# Nanobody design against a bacterial translational machinery protein

A tyrosine on a helix, lying beside a β-strand, is the most distinctive residue of this site on a bacterial translational machinery protein. The binder is a nanobody, numbered sequentially like the target rather than by an antibody scheme. All structures and binding outcomes here are computed, and none has been tested by experiment.

Target sequence: MRTNVGLWIDHRKAIVVAVTEKGEEIKEIISEVEKQPRRSGDSPLKGTYESHQVPADDSLQRTFTGELNVYYDAVIAYIRDAESILIFGPGEAKEELKERLEKNNLGSRVVGIEIVDKMTNNQISAKTRQYFAKSR

Starting nanobody: QVQLQESGGGLVQPGGSLRLSCAASGSIFSNLLYGWYRQDPGKGRELVALIFPDGKTNYAGSVKGRFTISRDNAKNTVYLEMSSLKPEDTAVYYCNAIDFGPSEPVKFFWGQGTQVTVSS

Predicted starting complex, target first:
């Protein structure tokens, strides 16, 4: 069974659309950084300057970095059998995922990488279907 | 819910061997993705090895050829056989499980870690 994948990704979540002859399936994979939402803002450890009222904690930095690595590994595990992978997203996560796919010998399956802004699940699904309908 | 408990860490000399174990309880063992991650103080978690439900494996380049991940479904246990150990393998090793089941979002489970120290 052929599976083509389009995915929207940032550092907080990946929305994976798998398209087969039997239909379409959508899976959401959330980084563990997103599971700690009590703080305001999207990613308190990202390049946004902010006034840290408490000294930086190396344990928090290690947790954030480890959660991103685990998150990318989970995305790769979910899509590893896809024949073709389209990656899109607004920031650095799409390139980081592509680099990690290359380290897993899956780089040749990436058929495109595109900069896009925030998208709804319906928009992500439509982009995926349209892309793979055109690749013949 | 999955509960994971690591064991088998310790102090070993360079070139030595260790076997880590990860006992899993509380869920369907055979349907999960299992892995080993390691972490030095001041660093993020680094992937060591993955073992998929179908038995396929994946290894970090730094350990390939020296480490072997395996699973024993009868014992609900995942193993990491480590050989030709180097000082740079010193870390806390964490067992991890990922459930891609029908429920959303994807679920992550972690053990408490076991220390491996490679030092002369």
């Amino acid at each position: 069974m052929r599976t083509n994948v389009g995915l929207w990704i940032d550092h907080r979540k990946a929305i994976v659309v798998a398209v087969t002859e039997k239909g379409e399936e959508i899976k959401e994979i959330i980084s563990e950084v997103e599971k700690q939402p009590r703080r305001s803002g999207d990613s308190p450890l990202k390049g946004t300057y902010e006034s840290h009222q408490v000294p930086a904690d190396d344990s928090l930095q290690r947790t954030f970095t480890g959660e991103l690595n685990v998150y990318y590994d989970a995305v790769i595990a979910y899509i590893r059998d896809a024949e073709s992978i389209l990656i899109f997203g607004p920031g650095e996560a799409k390139e980081e995922l592509k680099e990690r796919l290359e380290k897993n010998n899956l780089g040749s399956r990436v058929v495109g990488i595109e900069i896009v802004d925030k998208m709804t699940n319906n928009q992500i699904s439509a982009k995926t279907r349209q892309y793979f309908a055109k690749s013949r | 819910q999955v509960q994971l408990q690591e064991s088998g860490g310790g102090l070993v000399q360079p070139g030595g061997s260790l076997r880590l174990s990860c006992a899993a309880s509380g869920s369907i063992f055979s349907n999960l993705l299992y892995g080993w991650y390691r972490q030095d103080p001041g660093k993020g978690r680094e992937l060591v090895a993955l073992i998929f439900p179908d038995g396929k494996t994946n290894y970090a380049g730094s350990v390939k050829g020296r480490f072997t991940i395996s699973r024993d479904n009868a014992k609900n246990t995942v193993y990491l056989e480590m050989s030709s150990l180097k000082p740079e393998d010193t870390a806390v090793y964490y067992c991890n499980a990922i459930d891609f089941g029908p429920s959303e979002p994807v679920k992550f489970f972690w053990g408490q870690g076991t220390q491996v120290t490679v030092s002369s």

At the start, CDR3 lies between the target's strand (I26 to I30) and helix, with F100 against that tyrosine, Y78, and I98 against target A74. F52 in CDR2 rests on target A77 and R80, while framework residues Y37 and W110 cover target V70. This is the first working design. All mutations are in the binder.

Design 1. G101Q, S103Q, V106R and F108N, all in CDR3, are predicted to weaken binding sharply. V106 had packed on target K27 and I29, and F108 on target I29, E32, V70 and A74. The variant has no reliable pose, so polar side chains on this largely hydrophobic patch are only a possible cause.

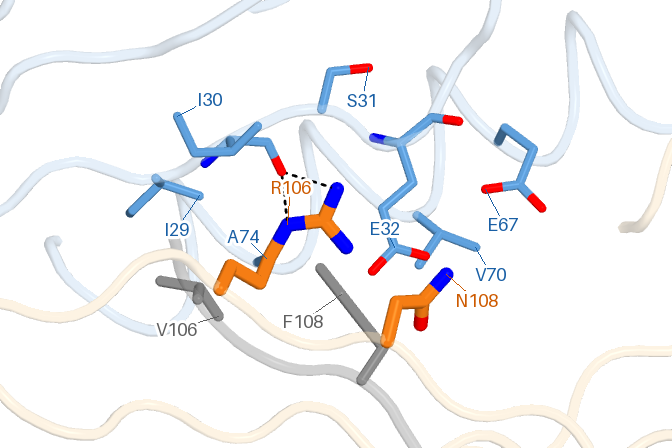
V106R and F108N near target I29, V70 and A74, with old side chains gray, new ones orange and target residues blue. Throughout, dashed lines are the polar contacts of just the one model drawn; some don't hold up in repeat predictions, and the text doesn't count them.

Design 2. I98K with F108H comes out far behind in the prediction. Both original residues touched target A74, and the variant cannot be placed with confidence. Burying a lysine against that small nonpolar residue would plausibly be costly.

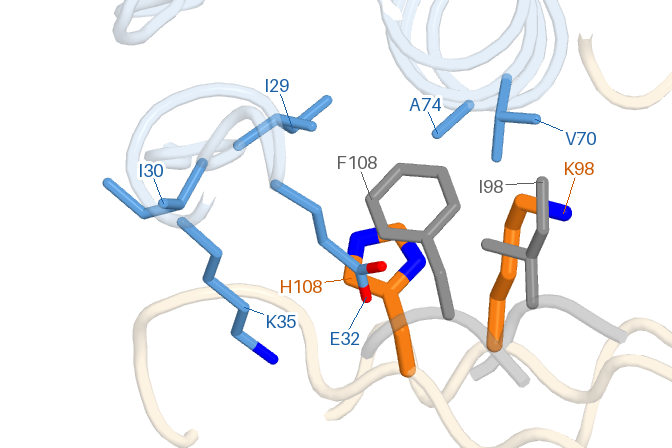
I98K and F108H near target I29, V70 and A74.

Design 3. S103R and P105D leave predicted binding about level. Position 103, formerly grazing target K27, makes a backbone hydrogen bond to it, while 105 gives up its packing on target I30. Binder E104 pairs backbones with target E28, and binder D54 forms a salt bridge with target R80. The changes may offset one another, and neither mutation is kept.

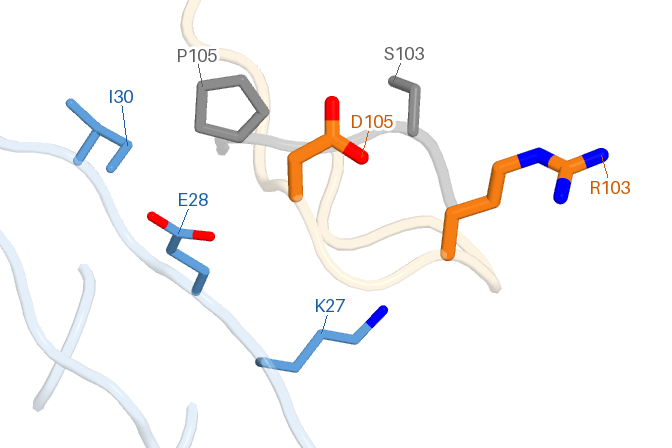
S103R and P105D beside target K27, E28 and I30.

Design 4. N58S in CDR2 and S103T make no appreciable predicted difference and are dropped. The shorter S58 loses the hydrogen bond to target N104, and T103, like the serine, only brushes target K27. That hydrogen bond seems dispensable, though the salt bridge between binder D54 and target R80 appears again and may compensate.

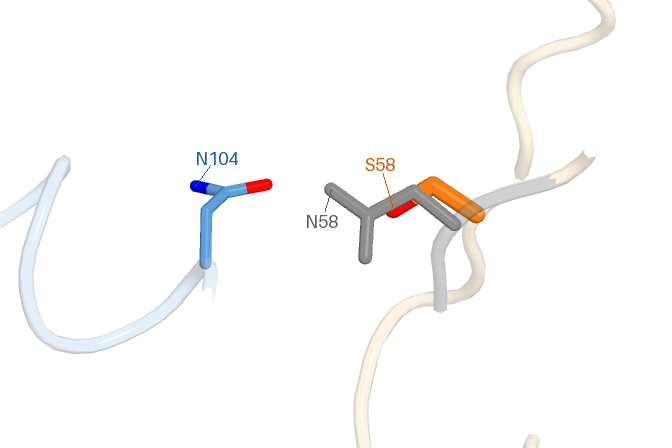
N58S beside target N104.

Design 5. K56R in CDR2 and F108M are predicted to strengthen binding, and become part of the working design. The lysine hardly reached target R80; the arginine forms a salt bridge with target D81, despite lying near the like charge of R80. M108 keeps only target V70 among the phenylalanine's partners, and binder W110 loses its hydrogen bond to target E32. The salt bridge may outweigh these losses, but the two mutations cannot be separated.

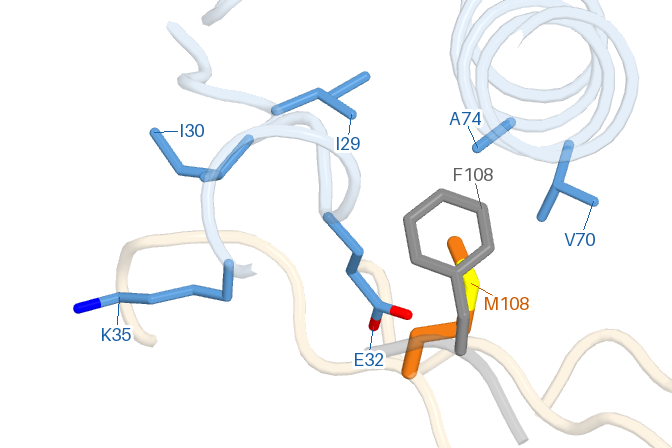
F108M among target I29, E32, V70 and A74.

Design 6. F52E and V106Y bring a large predicted loss. E52 forms a salt bridge with target R80 but no longer covers A77. Y106 reaches target I30 and A74 and hydrogen-bonds to the I30 backbone, yet loses the valine's backbone pairing with target E28. The new contacts apparently cannot replace the ring's packing and the strand pairing.

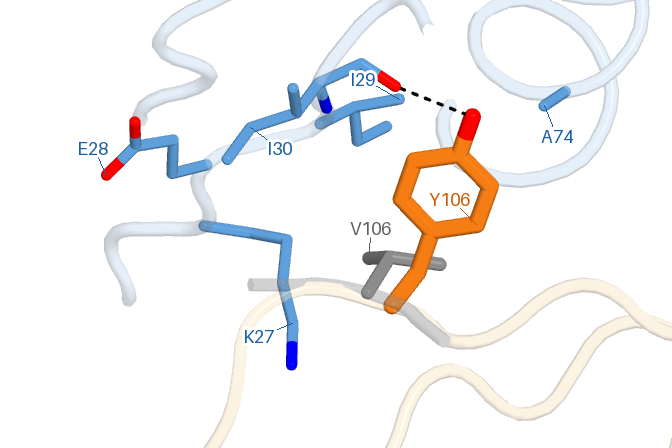
V106Y near target E28, I29, I30 and A74.

Design 7. F52K with the reversion M108F is predicted to destabilize the complex severely. K52 trades packing on target A77 and R80 for a salt bridge with D81, and binder Y37 loses its hydrogen bond to target D73. F108 regains target E32 and A74. Since the starting design accommodated F108, losing the ring at 52 is the likelier cause.

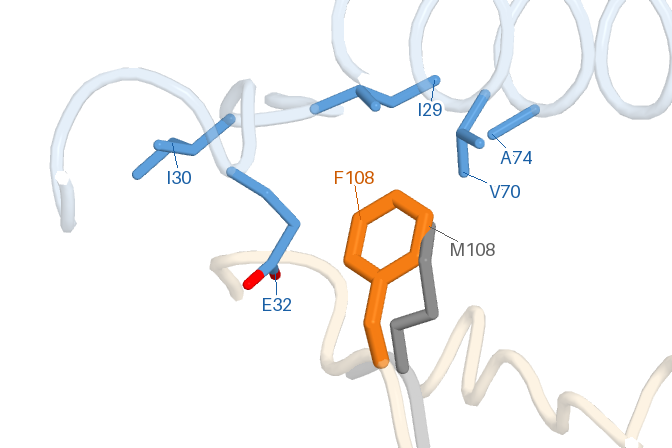
M108F near target E32, V70 and A74.

Design 8. I98P and F100Y come out behind in the prediction. Proline largely withdraws from target A74. Y100 keeps the contacts with target K27 and Y78, and exchanges packing on A77 for packing and a hydrogen bond at A74. Binder L32 and L33 also reach the helix, so the contacts give no clear explanation beyond the thinner packing at 98.

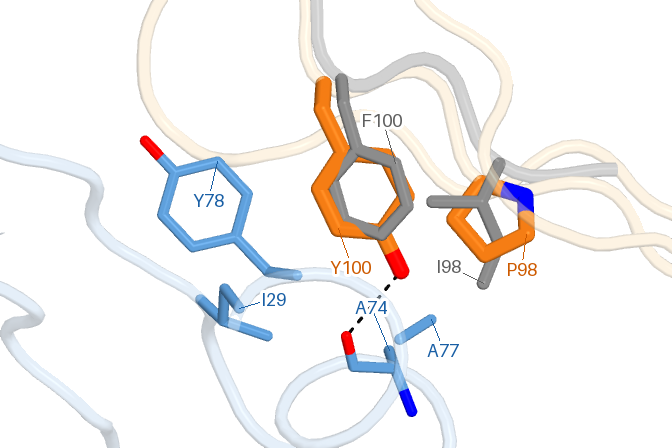
I98P and F100Y near target A74, A77 and Y78.

Design 9. With F52S and F100V, predicted binding weakens greatly. The two rings had covered target A77, Y78 and R80. No dependable pose emerges, and the small replacements presumably cannot fill that space.

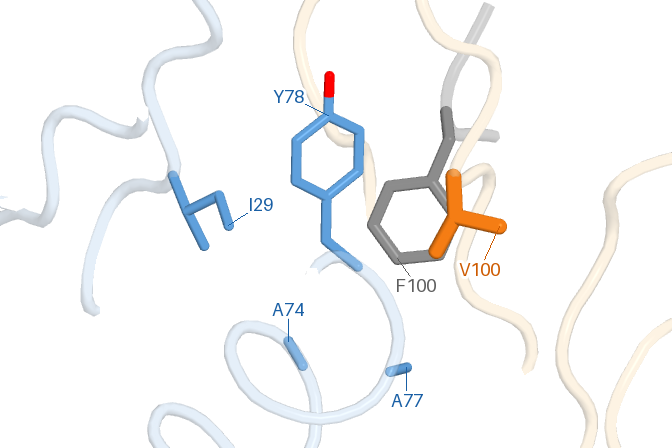
F100V beside target A74, A77 and Y78.

Design 10. F52V, R56V, G101Y and P105R fall far behind in the prediction. V52 keeps target R80 but loses A77, V56 gives up the salt bridge to target D81, and Y101 loses the glycine's backbone hydrogen bond to target K27. R105 swaps packing on target E28 and I30 for a salt bridge with E28. Binder S103 and E104 gain backbone bonds to the strand, which seemingly cannot make up the difference.

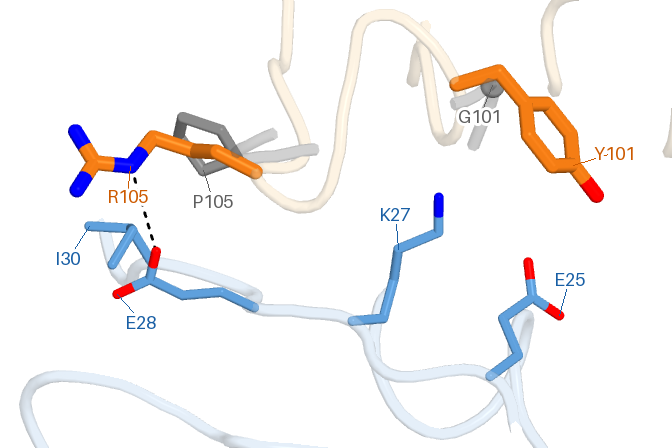
G101Y and P105R beside target E25, K27, E28 and I30.

Design 11. L50F in CDR2 and V106A give a predicted gain, and the working design takes both. L50 had no lasting target contact, whereas F50 packs on target D73. A106 lets go of target K27 but keeps the backbone pairing with E28 and the packing on I29, and binder F100 shifts from target A77 to I29. The added ring may extend coverage of the helix while the smaller alanine makes room for F100.

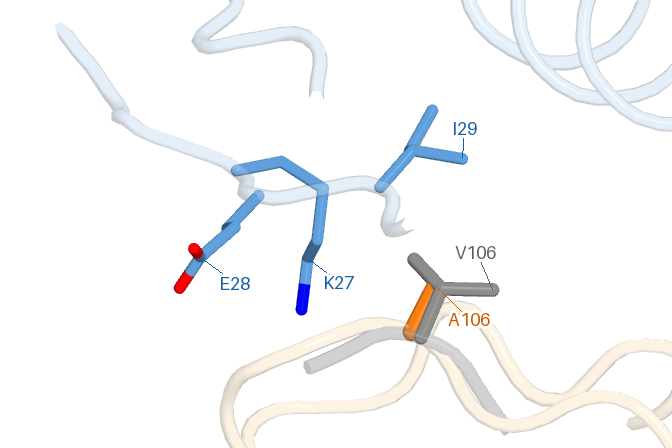
V106A beside target K27, E28 and I29.

Design 12. F52R, S103E, E104L and M108G are predicted to weaken binding substantially. R52 forms a salt bridge with target D81 but leaves A77 and sits against the positive R80. E103 has no stable contact, and G108 abandons target V70. Binder F50 moves to target A77 and R80, and both it and Y37 lose target D73. L104 gains packing on target I26, K27 and E28, probably too little to offset the disruption along the helix.

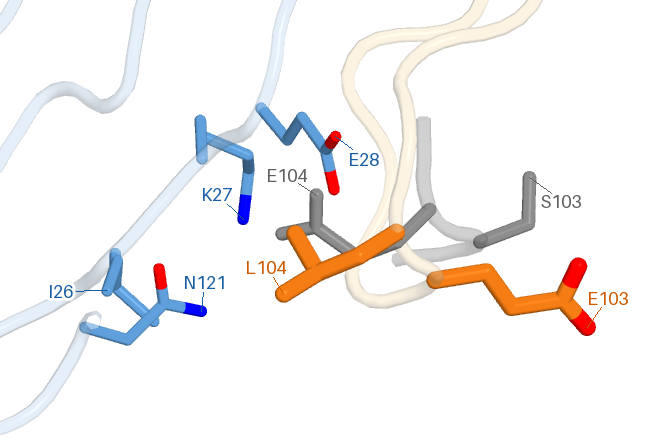
S103E and E104L near target I26, K27 and E28.

Design 13. L33F in CDR1, together with I98D, F100V and P102R, produces a large predicted loss. L33 and P102 were marginal contacts, but I98 covered target A74 and F100 bridged target I29 and Y78. The variant's pose is uncertain; a charge and a smaller side chain on this nonpolar patch are reasonable suspects.

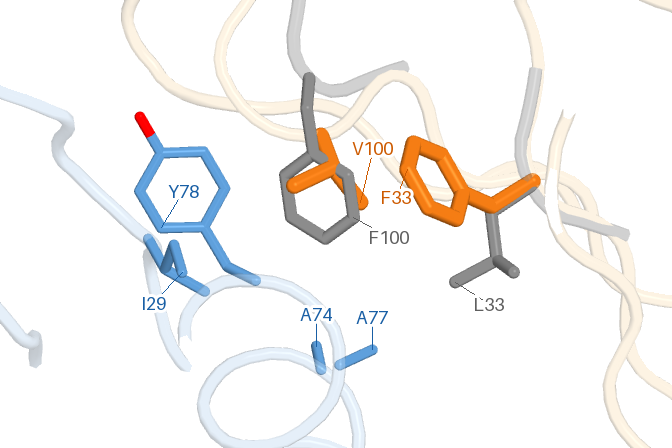
L33F and F100V near target I29, A77 and Y78, with the variant laid onto the earlier design's pose.

Design 14. I98Y and P105R are predicted to destabilize the complex. Y98 still packs on target A74 and adds a hydrogen bond to the V70 backbone. R105 keeps target I30 but loses E28, and binder L47 leaves target D73. With binder E104 and A106 also gaining strand contacts, the loss has no evident explanation.

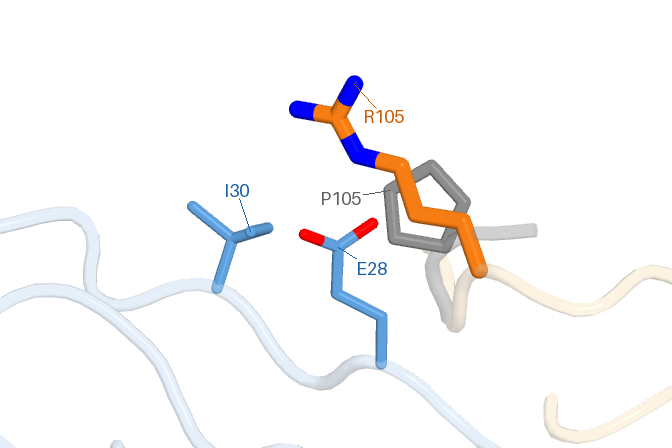
P105R beside target E28 and I30.

Design 15. F52S and F100L come out far behind in the prediction. No credible pose is found once the rings on target A77, R80, I29 and Y78 are gone. Leucine at 100 does no more than valine did in design 9, although the shared F52S could account for both results.

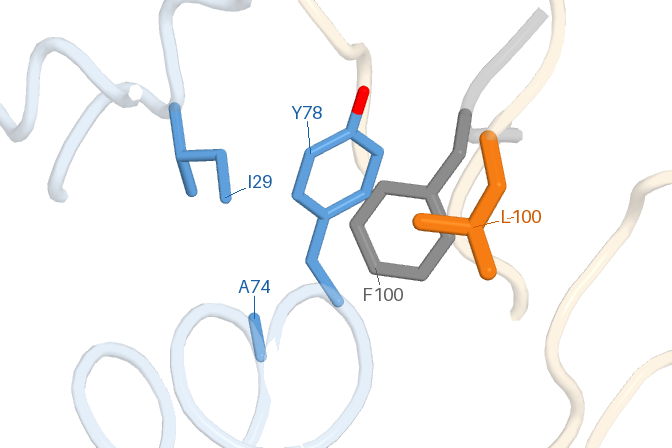
F100L near target I29, A74 and Y78.

Design 16. I98L, P102N, S103P and P105L amount to a predicted loss. The leucines preserve packing on target A74, E28 and I30, and P103 remains peripheral. N102 gains a backbone hydrogen bond to target K27 as binder G101 loses its own, and binder F100 slips from target I29 to A77. A change in loop shape may be responsible, though the contacts do not settle it.

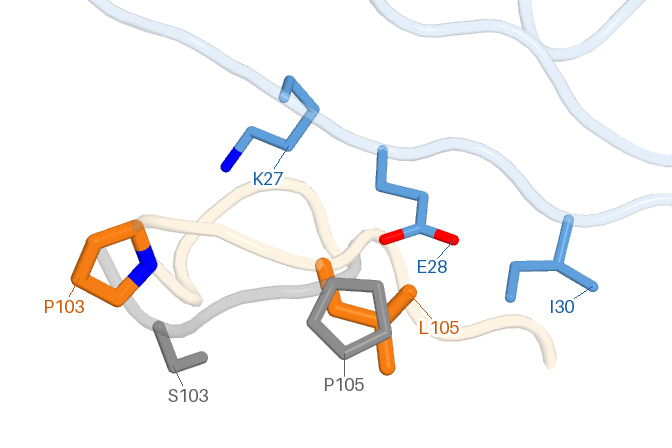
S103P and P105L beside target K27, E28 and I30.

Design 17. R56V and A106R are predicted to destabilize the complex badly, leaving no trustworthy pose. Valine cannot make the arginine's salt bridge with target D81. At 106, where alanine fitted against target I29 and paired with E28, a long charged side chain may crowd the strand, as it may have in design 1.

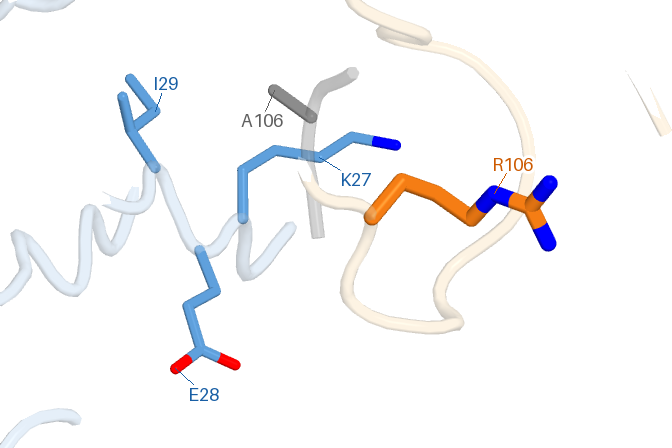
A106R beside target K27, E28 and I29.

Design 18. F52Y, R56S, E104P and P105V come out ahead in the prediction and are all kept. Y52 preserves the ring's packing on target A77 and R80. S56 exchanges the D81 salt bridge for a hydrogen bond to target R80, removing a like-charge pairing. P104 makes a backbone hydrogen bond with target E28, which the glutamate only skimmed, and V105 retains the packing on E28 and I30. Binder F100 also regains target A77. Less charge repulsion and better strand pairing may both contribute.

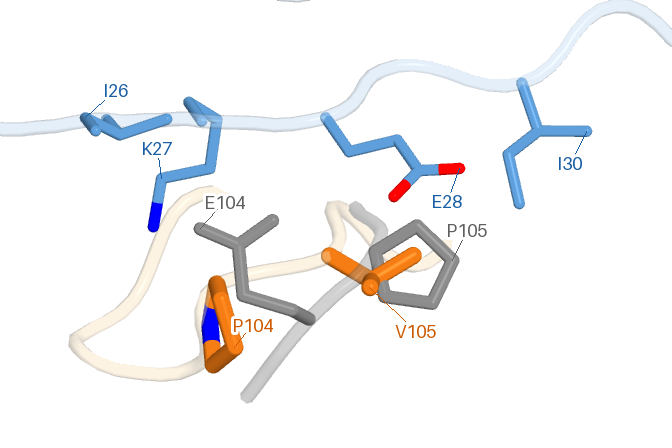
E104P and P105V along target I26, K27, E28 and I30.

Design 18 is the best overall, with a confidently modelled interface and predicted binding far stronger than at the start. It carries L50F, F52Y, K56S, E104P, P105V, V106A and F108M.

Final nanobody: QVQLQESGGGLVQPGGSLRLSCAASGSIFSNLLYGWYRQDPGKGRELVAFIYPDGSTNYAGSVKGRFTISRDNAKNTVYLEMSSLKPEDTAVYYCNAIDFGPSPVAKMFWGQGTQVTVSS

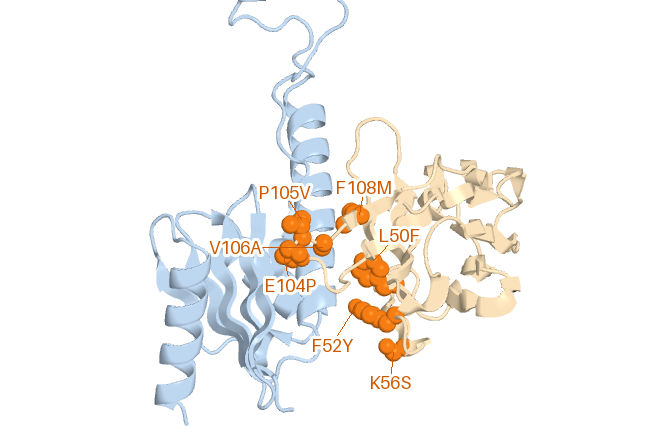
The final complex, with the target pale blue, the binder pale orange and side chains that differ from the start as orange spheres.

No mutation was tested alone, so these preferences are inferred from combinations. On the target's helix, the predictions favor hydrophobic cover: an aromatic ring at binder 52 over A77 and R80, F100 between I29 and Y78, I98 on A74, F50 on D73, and M108 with Y37 and W110 on V70. Around target R80, they favor polar partners at the rim, binder D54 and S56.

Along the target's strand, they favor CDR3 backbone hydrogen bonds to K27 and E28, with glycine at binder 101, proline at 104, valine at 105 and a small residue at 106. Binder 58 and 103 appear more tolerant.

The predictions disfavor small or charged residues at binder 52, aliphatic replacements for F100, charge at 98, and bulk at 106. In particular, every design that trades the ring at 52 for a salt bridge comes out far behind in the prediction.